# Nanobody edits against chicken CD28 homolog

The target was the Ig-like V-type domain of the T-cell-specific surface glycoprotein CD28 homolog from Gallus gallus.

Target sequence: LLIVANRTATLVCNYTYNGTGKEFRASLHKGTDSAVEVCFISWNMTKINSNSNKEFNCRGIHDKDKVIFNLWNMSASQTDIYFCKIEAMYPPPYVYNEKSNGTVIHVRET

Starting nanobody, numbered sequentially rather than by an antibody scheme: QVQLVESGGGLVQAGGSLRLSCAASGSIEHFKRMGWYRQAPGKQRELVAAIGIFGSTDYADSVKGRFTLSRDNAKNTVYLQMNSLKPEDTAVYYCNVDLNRDYWGQGTQVTVSS

Here is the predicted structure of the unmutated complex.
């Protein structure tokens, strides 16, 4: 549970990978049944690409064996459970797909 | 919602070439990897070629050296250049965004005559 009073949240997503993958994508998802992708970060050895859903302010950062999602200017309507998903994207096989247990972010009214 | 439209299929003689296109309507920053699958009558759908957001490509062994996949991010389009076509390449070719297996286009028929 994260309680957010300043409209800013940081979500750290740890992962363990022991494969031959070279390109990866991590994504942050809001909700369970009709989950919305909030933002993502894709990376390889030399390049990084990160962007967010236009309804969210979010940036992903990759650091070794973790991904950090920073959210800012959050509203109370964005209170929900959030999931990290981390996937190996290249080369095949495309079988590494890990999803976190979820983190509740509660955004207080201001 | 993202829509995928395949085009460029047709009838071609063995040894000929075709270029398939897959245009996406919507934001390209949501793509993970894009690729082409094919399904011949009575066979399972198989991966032909895939391209990642950074341009890395992967090919089925049966098409290496003959097919080339490329991506135009400005047009939200991936292209499959198919050269030296063989009758065994005859199939319906489908574009797909890899993480959503329910998200398939209509497919485009490729028929290679001997």
């Amino acid at each position: 549970l994260l309680i957010v009073a300043n409209r800013t949240a940081t979500l750290v997503c740890n992962y363990t990978y022991n494969g031959t993958g070279k390109e990866f994508r991590a994504s942050l998802h809001k909700g369970t049944d009709s989950a919305v992708e909030v933002c993502f970060i894709s990376w390889n050895m030399t390049k990084i690409n990160s962007n967010s859903n236009k309804e969210f302010n979010c940036r992903g950062i990759h650091d070794k064996d973790k991904v950090i999602f920073n959210l800012w200017n959050m509203s109370a309507s964005q209170t929900d459970i959030y999931f990290c998903k981390i996937e190996a994207m290249y080369p095949p096989p495309y079988v590494y797909n890990e999803k976190s247990n979820g983190t509740v972010i509660h955004v207080r009214e201001t | 919602q993202v829509q995928l439209v395949e085009s460029g299929g047709g009838l071609v003689q063995a040894g000929g070439s075709l270029r398939l296109s897959c245009a996406a309507s919507g934001s390209i920053e949501h793509f993970k990897r894009m690729g082409w699958y094919r399904q011949a009558p009575g066979k399972q759908r198989e991966l032909v070629a895939a391209i990642g957001i950074f341009g890395s490509t992967d090919y089925a062994d049966s098409v290496k050296g003959r097919f080339t996949l490329s991506r135009d991010n400005a047009k939200n389009t991936v292209y499959l250049q198919m050269n030296s076509l063989k009758p065994e390449d005859t199939a319906v070719y489908y574009c797909n965004v890899d993480l959503n297996r329910d998200y398939w286009g209509q497919g485009t028929q490729v028929t290679v005559s001997s």

All structures here, and every gain, loss or tie in binding, were computed rather than measured.

## F54L + S56R + L99A

In the binder's CDR2, F54 lay against target E23, S42, W43, N44, K47, I48 and N49, while S56 hydrogen-bonded to E23 and touched Y90. L99 in CDR3 had no stable contact. With these edits, predicted binding weakened, and the starting sequence stayed. The mutant could not be placed reliably. Losing the serine's hydrogen bond may have contributed.

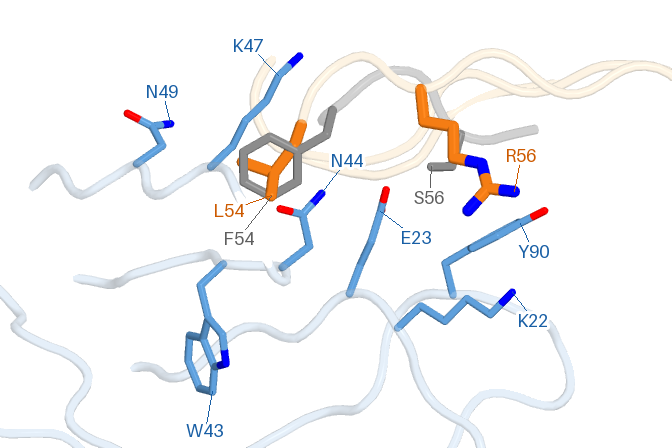
F54L and S56R near target E23, W43 and Y90, with old side chains gray, new ones orange and target residues blue. The close-ups each come from a single predicted structure, whose polar contacts are dashed; only those that persist from model to model count as bonds in the text.

## G52T

G52 in CDR2 only grazed target E23. When it came to G52T, modelled binding got much better, and this mutant became the parent sequence. T52 hydrogen-bonded to target E23 and packed against it and Y90, while binder I53 reached target N49. Threonine probably filled space that glycine had left empty, with a hydroxyl well placed for the carboxylate.

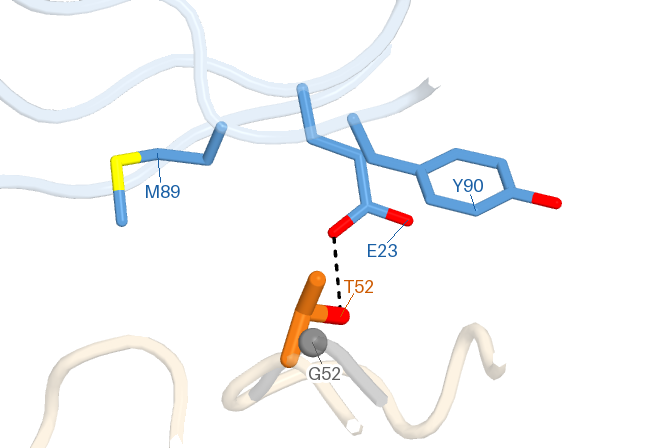
G52T beside target E23, M89 and Y90.

## I28K

I28 in CDR1 rested on target E37, C39, F40 and S52. Given I28K, the binder was predicted to hold the target more loosely, so the edit was dropped. K28 merely brushed target N51. A branched hydrocarbon apparently suited this patch better than a flexible, charged chain, even with a glutamate nearby.

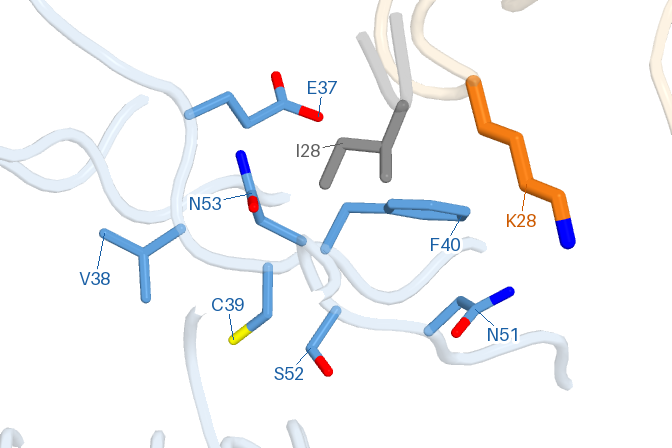
I28K with target E37, C39, F40, N51 and S52.

## I28D + F31A + K32W

In CDR1, I28 covered the patch around target F40, and F31 also touched F40. K32 lay on target R25, close to the like charges of R25 and K85. A binder with these edits would likely bind far worse, and they were discarded. The pose moved, D28 and A31 made no lasting contact, and W32 settled on target E23, R25, S42 and M89. Stripping hydrophobic cover from F40 plausibly outweighed the tryptophan's new packing.

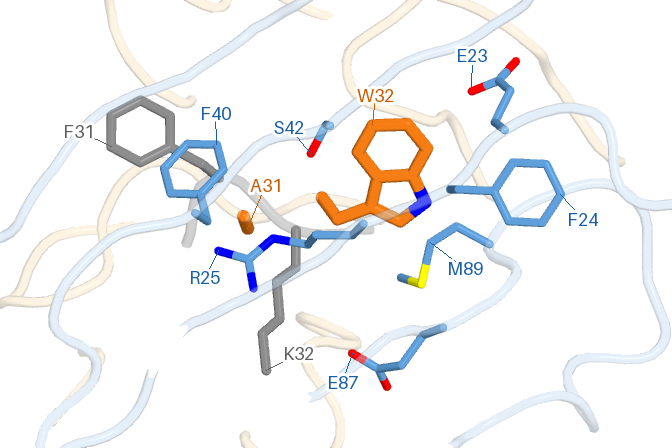
K32W and F31A near target R25, F40 and M89.

## T52R + I53M + F54L

In CDR2, T52 hydrogen-bonded to target E23, I53 touched F40 and N49, and F54 covered E23 and the S42 to N49 stretch. These edits seemed to leave predicted affinity far lower, and the parent sequence stayed. R52 touched target E23 without hydrogen-bonding, M53 traded N49 for S42, and L54 missed I48 and N49. Arginine's opposite charge may have been no substitute for threonine's fit.

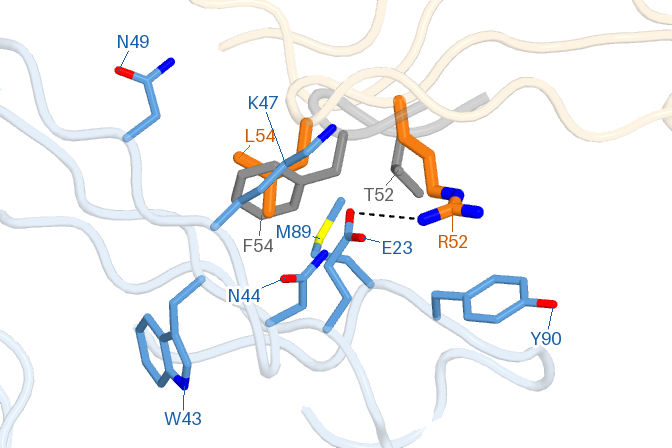
F54L and T52R with target E23, W43, N49 and Y90.

## F54W + D98E + L99F

F54 occupied its CDR2 site around target W43. In CDR3, D98 sat near the like charge of target E87, and L99 touched Y94. With these edits, computed binding weakened sharply, and none was kept. W54 held most of the old contacts but lost target N44, while E98 and F99 had no consistent partner. Binder T52 and I53 also lost packing, suggesting that the larger ring displaced its neighbours.

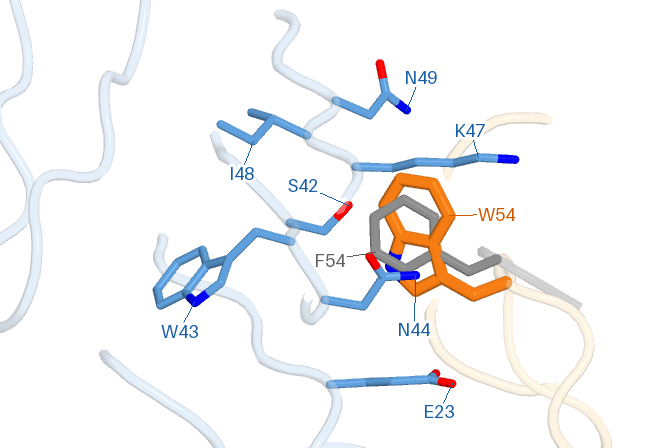
F54W among target E23, S42, W43, K47 and N49.

## F54L + T57D + D58A

Along CDR2, F54 lay in the same site, T57 grazed target Y90, and D58 touched P92. As for this combination, modelled binding got better, and it became the parent sequence. L54 lost target I48 but gained a backbone hydrogen bond to target K47. D57 stayed marginal, A58 packed on Y90 and P92, and the binder's framework L47 reached P92.

Removing a charge beside these rings may have helped, though no edit was isolated. F54L had also appeared in losing mutants, so its companions evidently mattered.

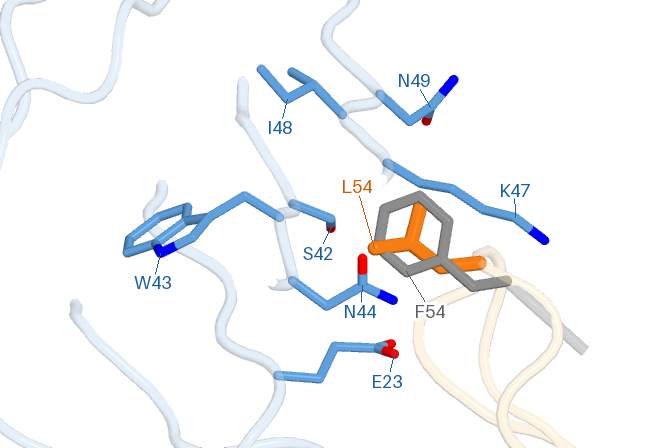
F54L with target E23, W43, K47 and I48.

## H30N

H30 in CDR1 packed against target F40 and N51. With regard to H30N, the binder was predicted to bind about as tightly as the parent sequence, which was retained. N30 kept both contacts and hydrogen-bonded to target N51. An exposed hydrogen bond often just replaces one with water, which could explain the tie.

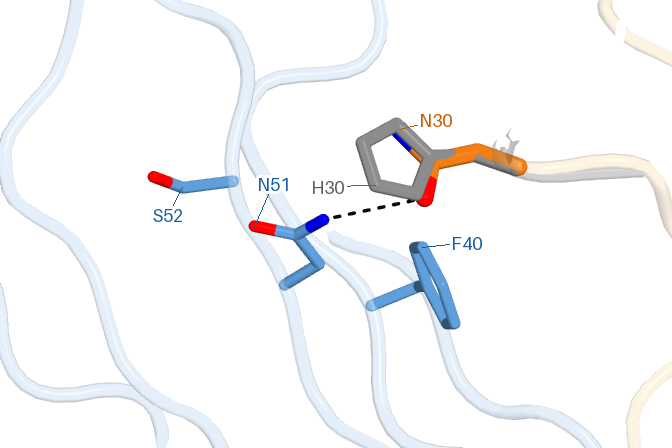
H30N beside target F40, N51 and S52.

## K32R + A50R + S56K

K32 in CDR1 formed a salt bridge with target E87 and lay on R25. In CDR2, A50 skimmed target Y94 and S56 hydrogen-bonded to E23. Given these edits, the binder would be expected to bind far worse, so they were dropped. No trustworthy binding mode emerged. Long cationic side chains may have crowded the positions held by alanine and serine.

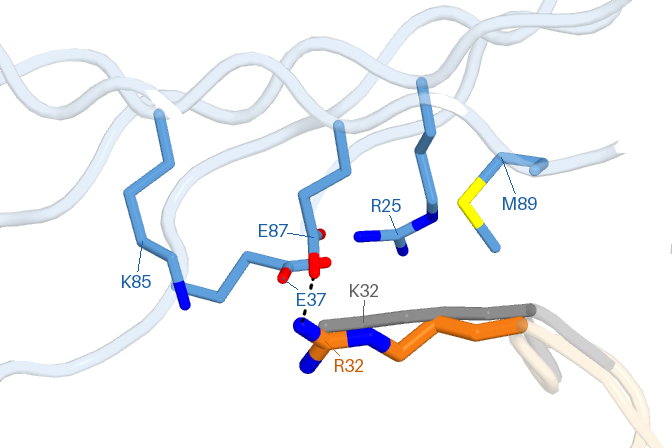
K32R near target R25, E37, K85 and E87.

## H30M + K32H + S56W

In CDR1, H30 touched target F40 and N51, and K32 paired with E87. S56 in CDR2 bonded to target E23. It appeared that these edits left computed affinity much lower, and the parent sequence stood. Again the model found no dependable pose. Giving up both the salt bridge and the serine's hydrogen bond was a possible cause.

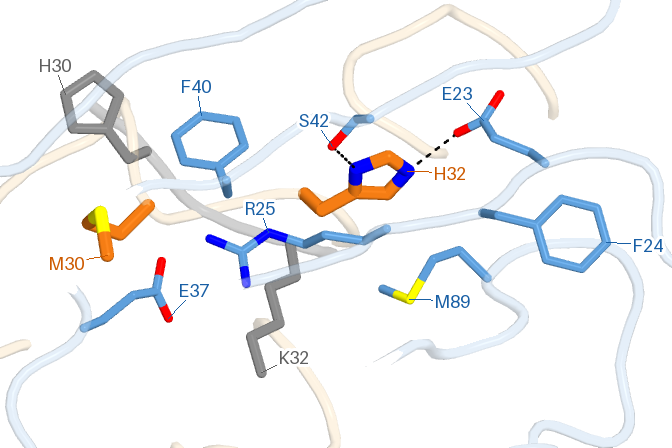
K32H and H30M near target R25, F40 and M89.

## A58M

A58 in CDR2 sat against target Y90 and P92. With A58M, predicted binding weakened, and alanine stayed. M58 kept those contacts and added target Y94, but binder L47 lost P92 and binder T52 lost M89. The flexible chain seemed to win its extra contact at the expense of surrounding packing.

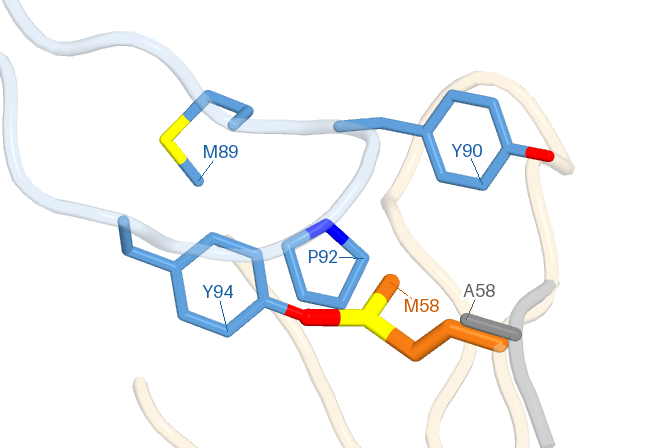
A58M with target Y90, P92 and Y94.

## K32R + L54Y + D57G

K32 in CDR1 paired with target E87. In CDR2, L54 made its backbone hydrogen bond to target K47, and D57 grazed Y90. When it came to these edits, modelled binding got much worse, and they were set aside.

R32 paired with target E37 instead. Y54 hydrogen-bonded to target N49 and the backbone of S42 and W43 but lost the K47 bond, and binder H30 came off F40 and N51. The new polar contacts apparently could not make up for those disrupted.

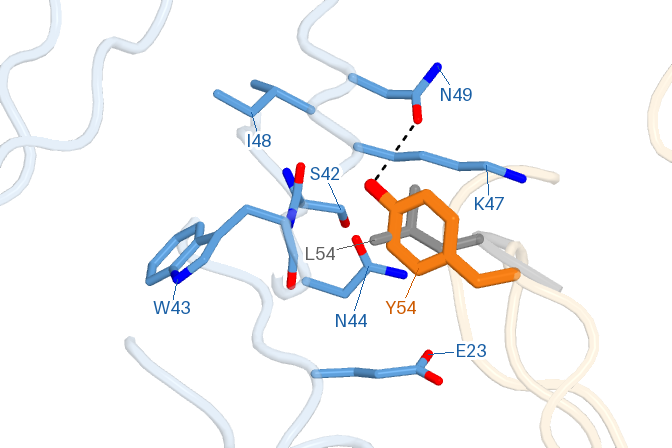
L54Y among target S42, W43, K47 and N49.

## H30L + L54I + D57G

H30 in CDR1 touched target F40 and N51. In CDR2, L54 reached target N44 and N49 and bonded to K47, while D57 hardly met Y90. This mutant was predicted to bind far more loosely and was not kept. L30 lost target N51, and I54 lost N44, N49 and the K47 hydrogen bond. Isoleucine branches nearer the backbone than leucine and may have fitted poorly, while G57 could have loosened the loop.

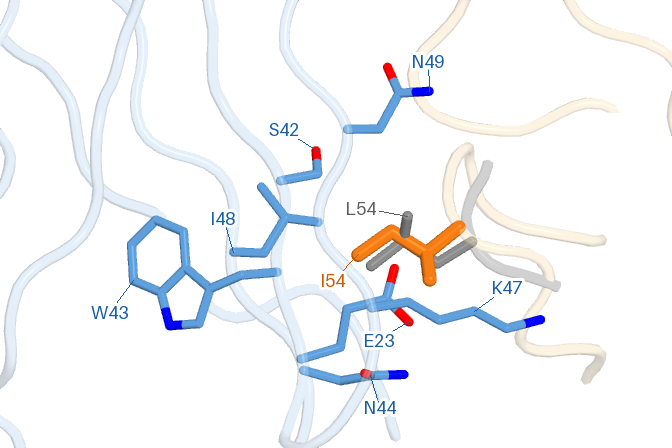
L54I with target W43, N44, K47 and N49.

## H30L + A50S + T52E

H30 in CDR1 lay on target F40 and N51. In CDR2, A50 skimmed target Y94, and T52 hydrogen-bonded to E23 and touched M89. With these edits, the binder would likely bind far worse, so the parent sequence remained. The modelling gave no reliable complex. E52 would put a negative charge beside target E23, making repulsion a reasonable suspect.

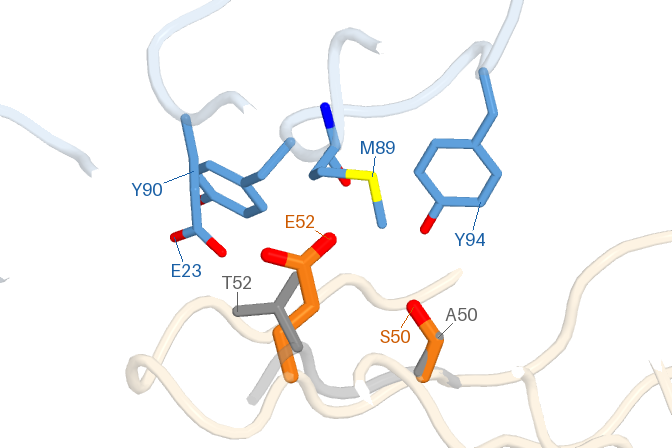
T52E and A50S, laid onto the earlier design's pose, near target E23, M89 and Y94.

## H30N + D57I + A58Y

H30 in CDR1 contacted target F40 and N51. In CDR2, D57 grazed target Y90, and A58 packed on Y90 and P92. These edits seemed to leave predicted affinity higher, and the mutant became the parent sequence. N30 hydrogen-bonded to target N51, I57 stayed peripheral, and Y58 lay on Y90 and P92.

Since H30N alone had been neutral, the gain probably came from the CDR2 pair. A flat ring may suit target Y90 and P92 better than methionine did.

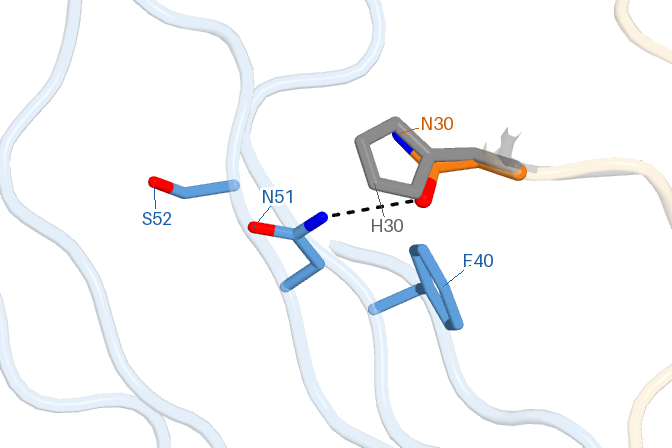
H30N near target F40 and N51.

## L54H

L54 in CDR2 packed on target E23, S42, W43, N44, K47 and N49. With L54H, computed binding weakened, and leucine was retained. H54 kept the backbone bond to target K47, hydrogen-bonded to S42 and touched I48, but lost W43 and N44. Nonpolar packing there seemed worth more than another hydrogen bond.

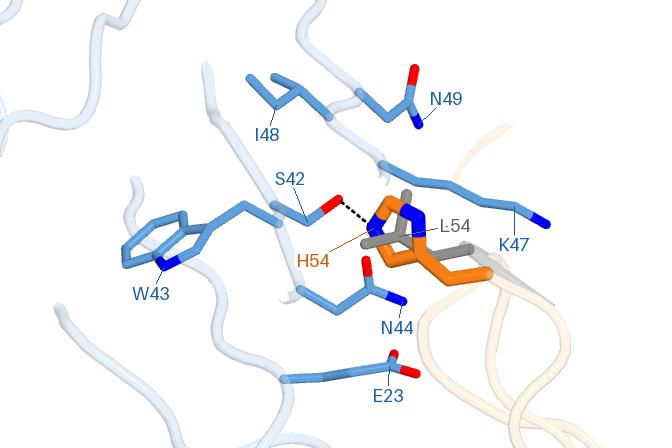
L54H with target S42, W43, N44 and K47.

## R33K

R33 in CDR1 hydrogen-bonded to the backbone of target M89 and packed on M89 and Y94. As for R33K, modelled binding stayed about where it was, and arginine was left in place. K33 kept the packing without the hydrogen bond, suggesting that the long aliphatic stem did most of the work.

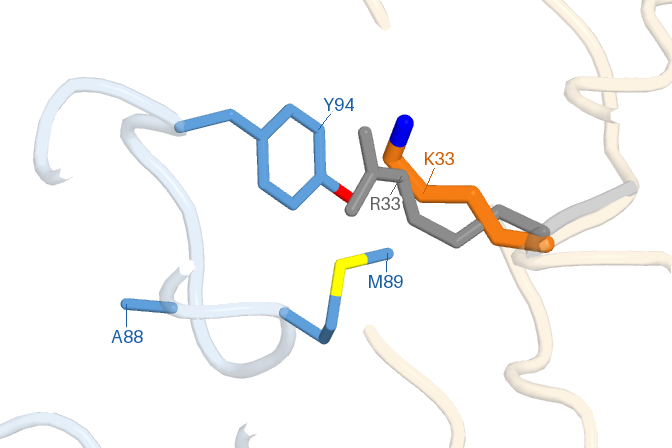
R33K beside target A88, M89 and Y94.

## Final design

The best design overall carried H30N + G52T + F54L + T57I + D58Y. It had a confidently modelled interface and was predicted to bind far better than the start.

Final sequence: QVQLVESGGGLVQAGGSLRLSCAASGSIENFKRMGWYRQAPGKQRELVAAITILGSIYYADSVKGRFTLSRDNAKNTVYLQMNSLKPEDTAVYYCNVDLNRDYWGQGTQVTVSS

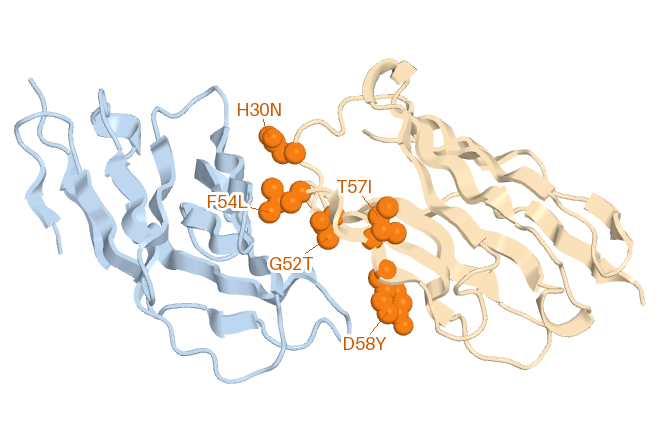
The whole final complex, with the target pale blue, the binder pale orange and side chains that differ from the start as orange spheres.

## What the target wants

The predictions favored small hydroxyl side chains facing target E23: threonine at binder position 52, the clearest single gain, and serine at 56. At binder 54 they favored a nonpolar residue against the strand around target W43, with leucine in the best design. Target Y90 and P92 suited tyrosine at binder 58, paired with isoleucine at 57.

In CDR1, the predictions favored keeping I28 and F31 hydrophobic near target F40, and K32 for its salt bridge to target E87. Histidine or asparagine served at binder 30, and arginine or lysine at 33.

They argued against lysine at binder 28, histidine at 54 and methionine at 58, each tested alone. Charged residues at 52, bulky ones at 56, replacements for K32, and tryptophan, tyrosine or isoleucine at 54 also looked best avoided, although those were seen only in combination with other edits.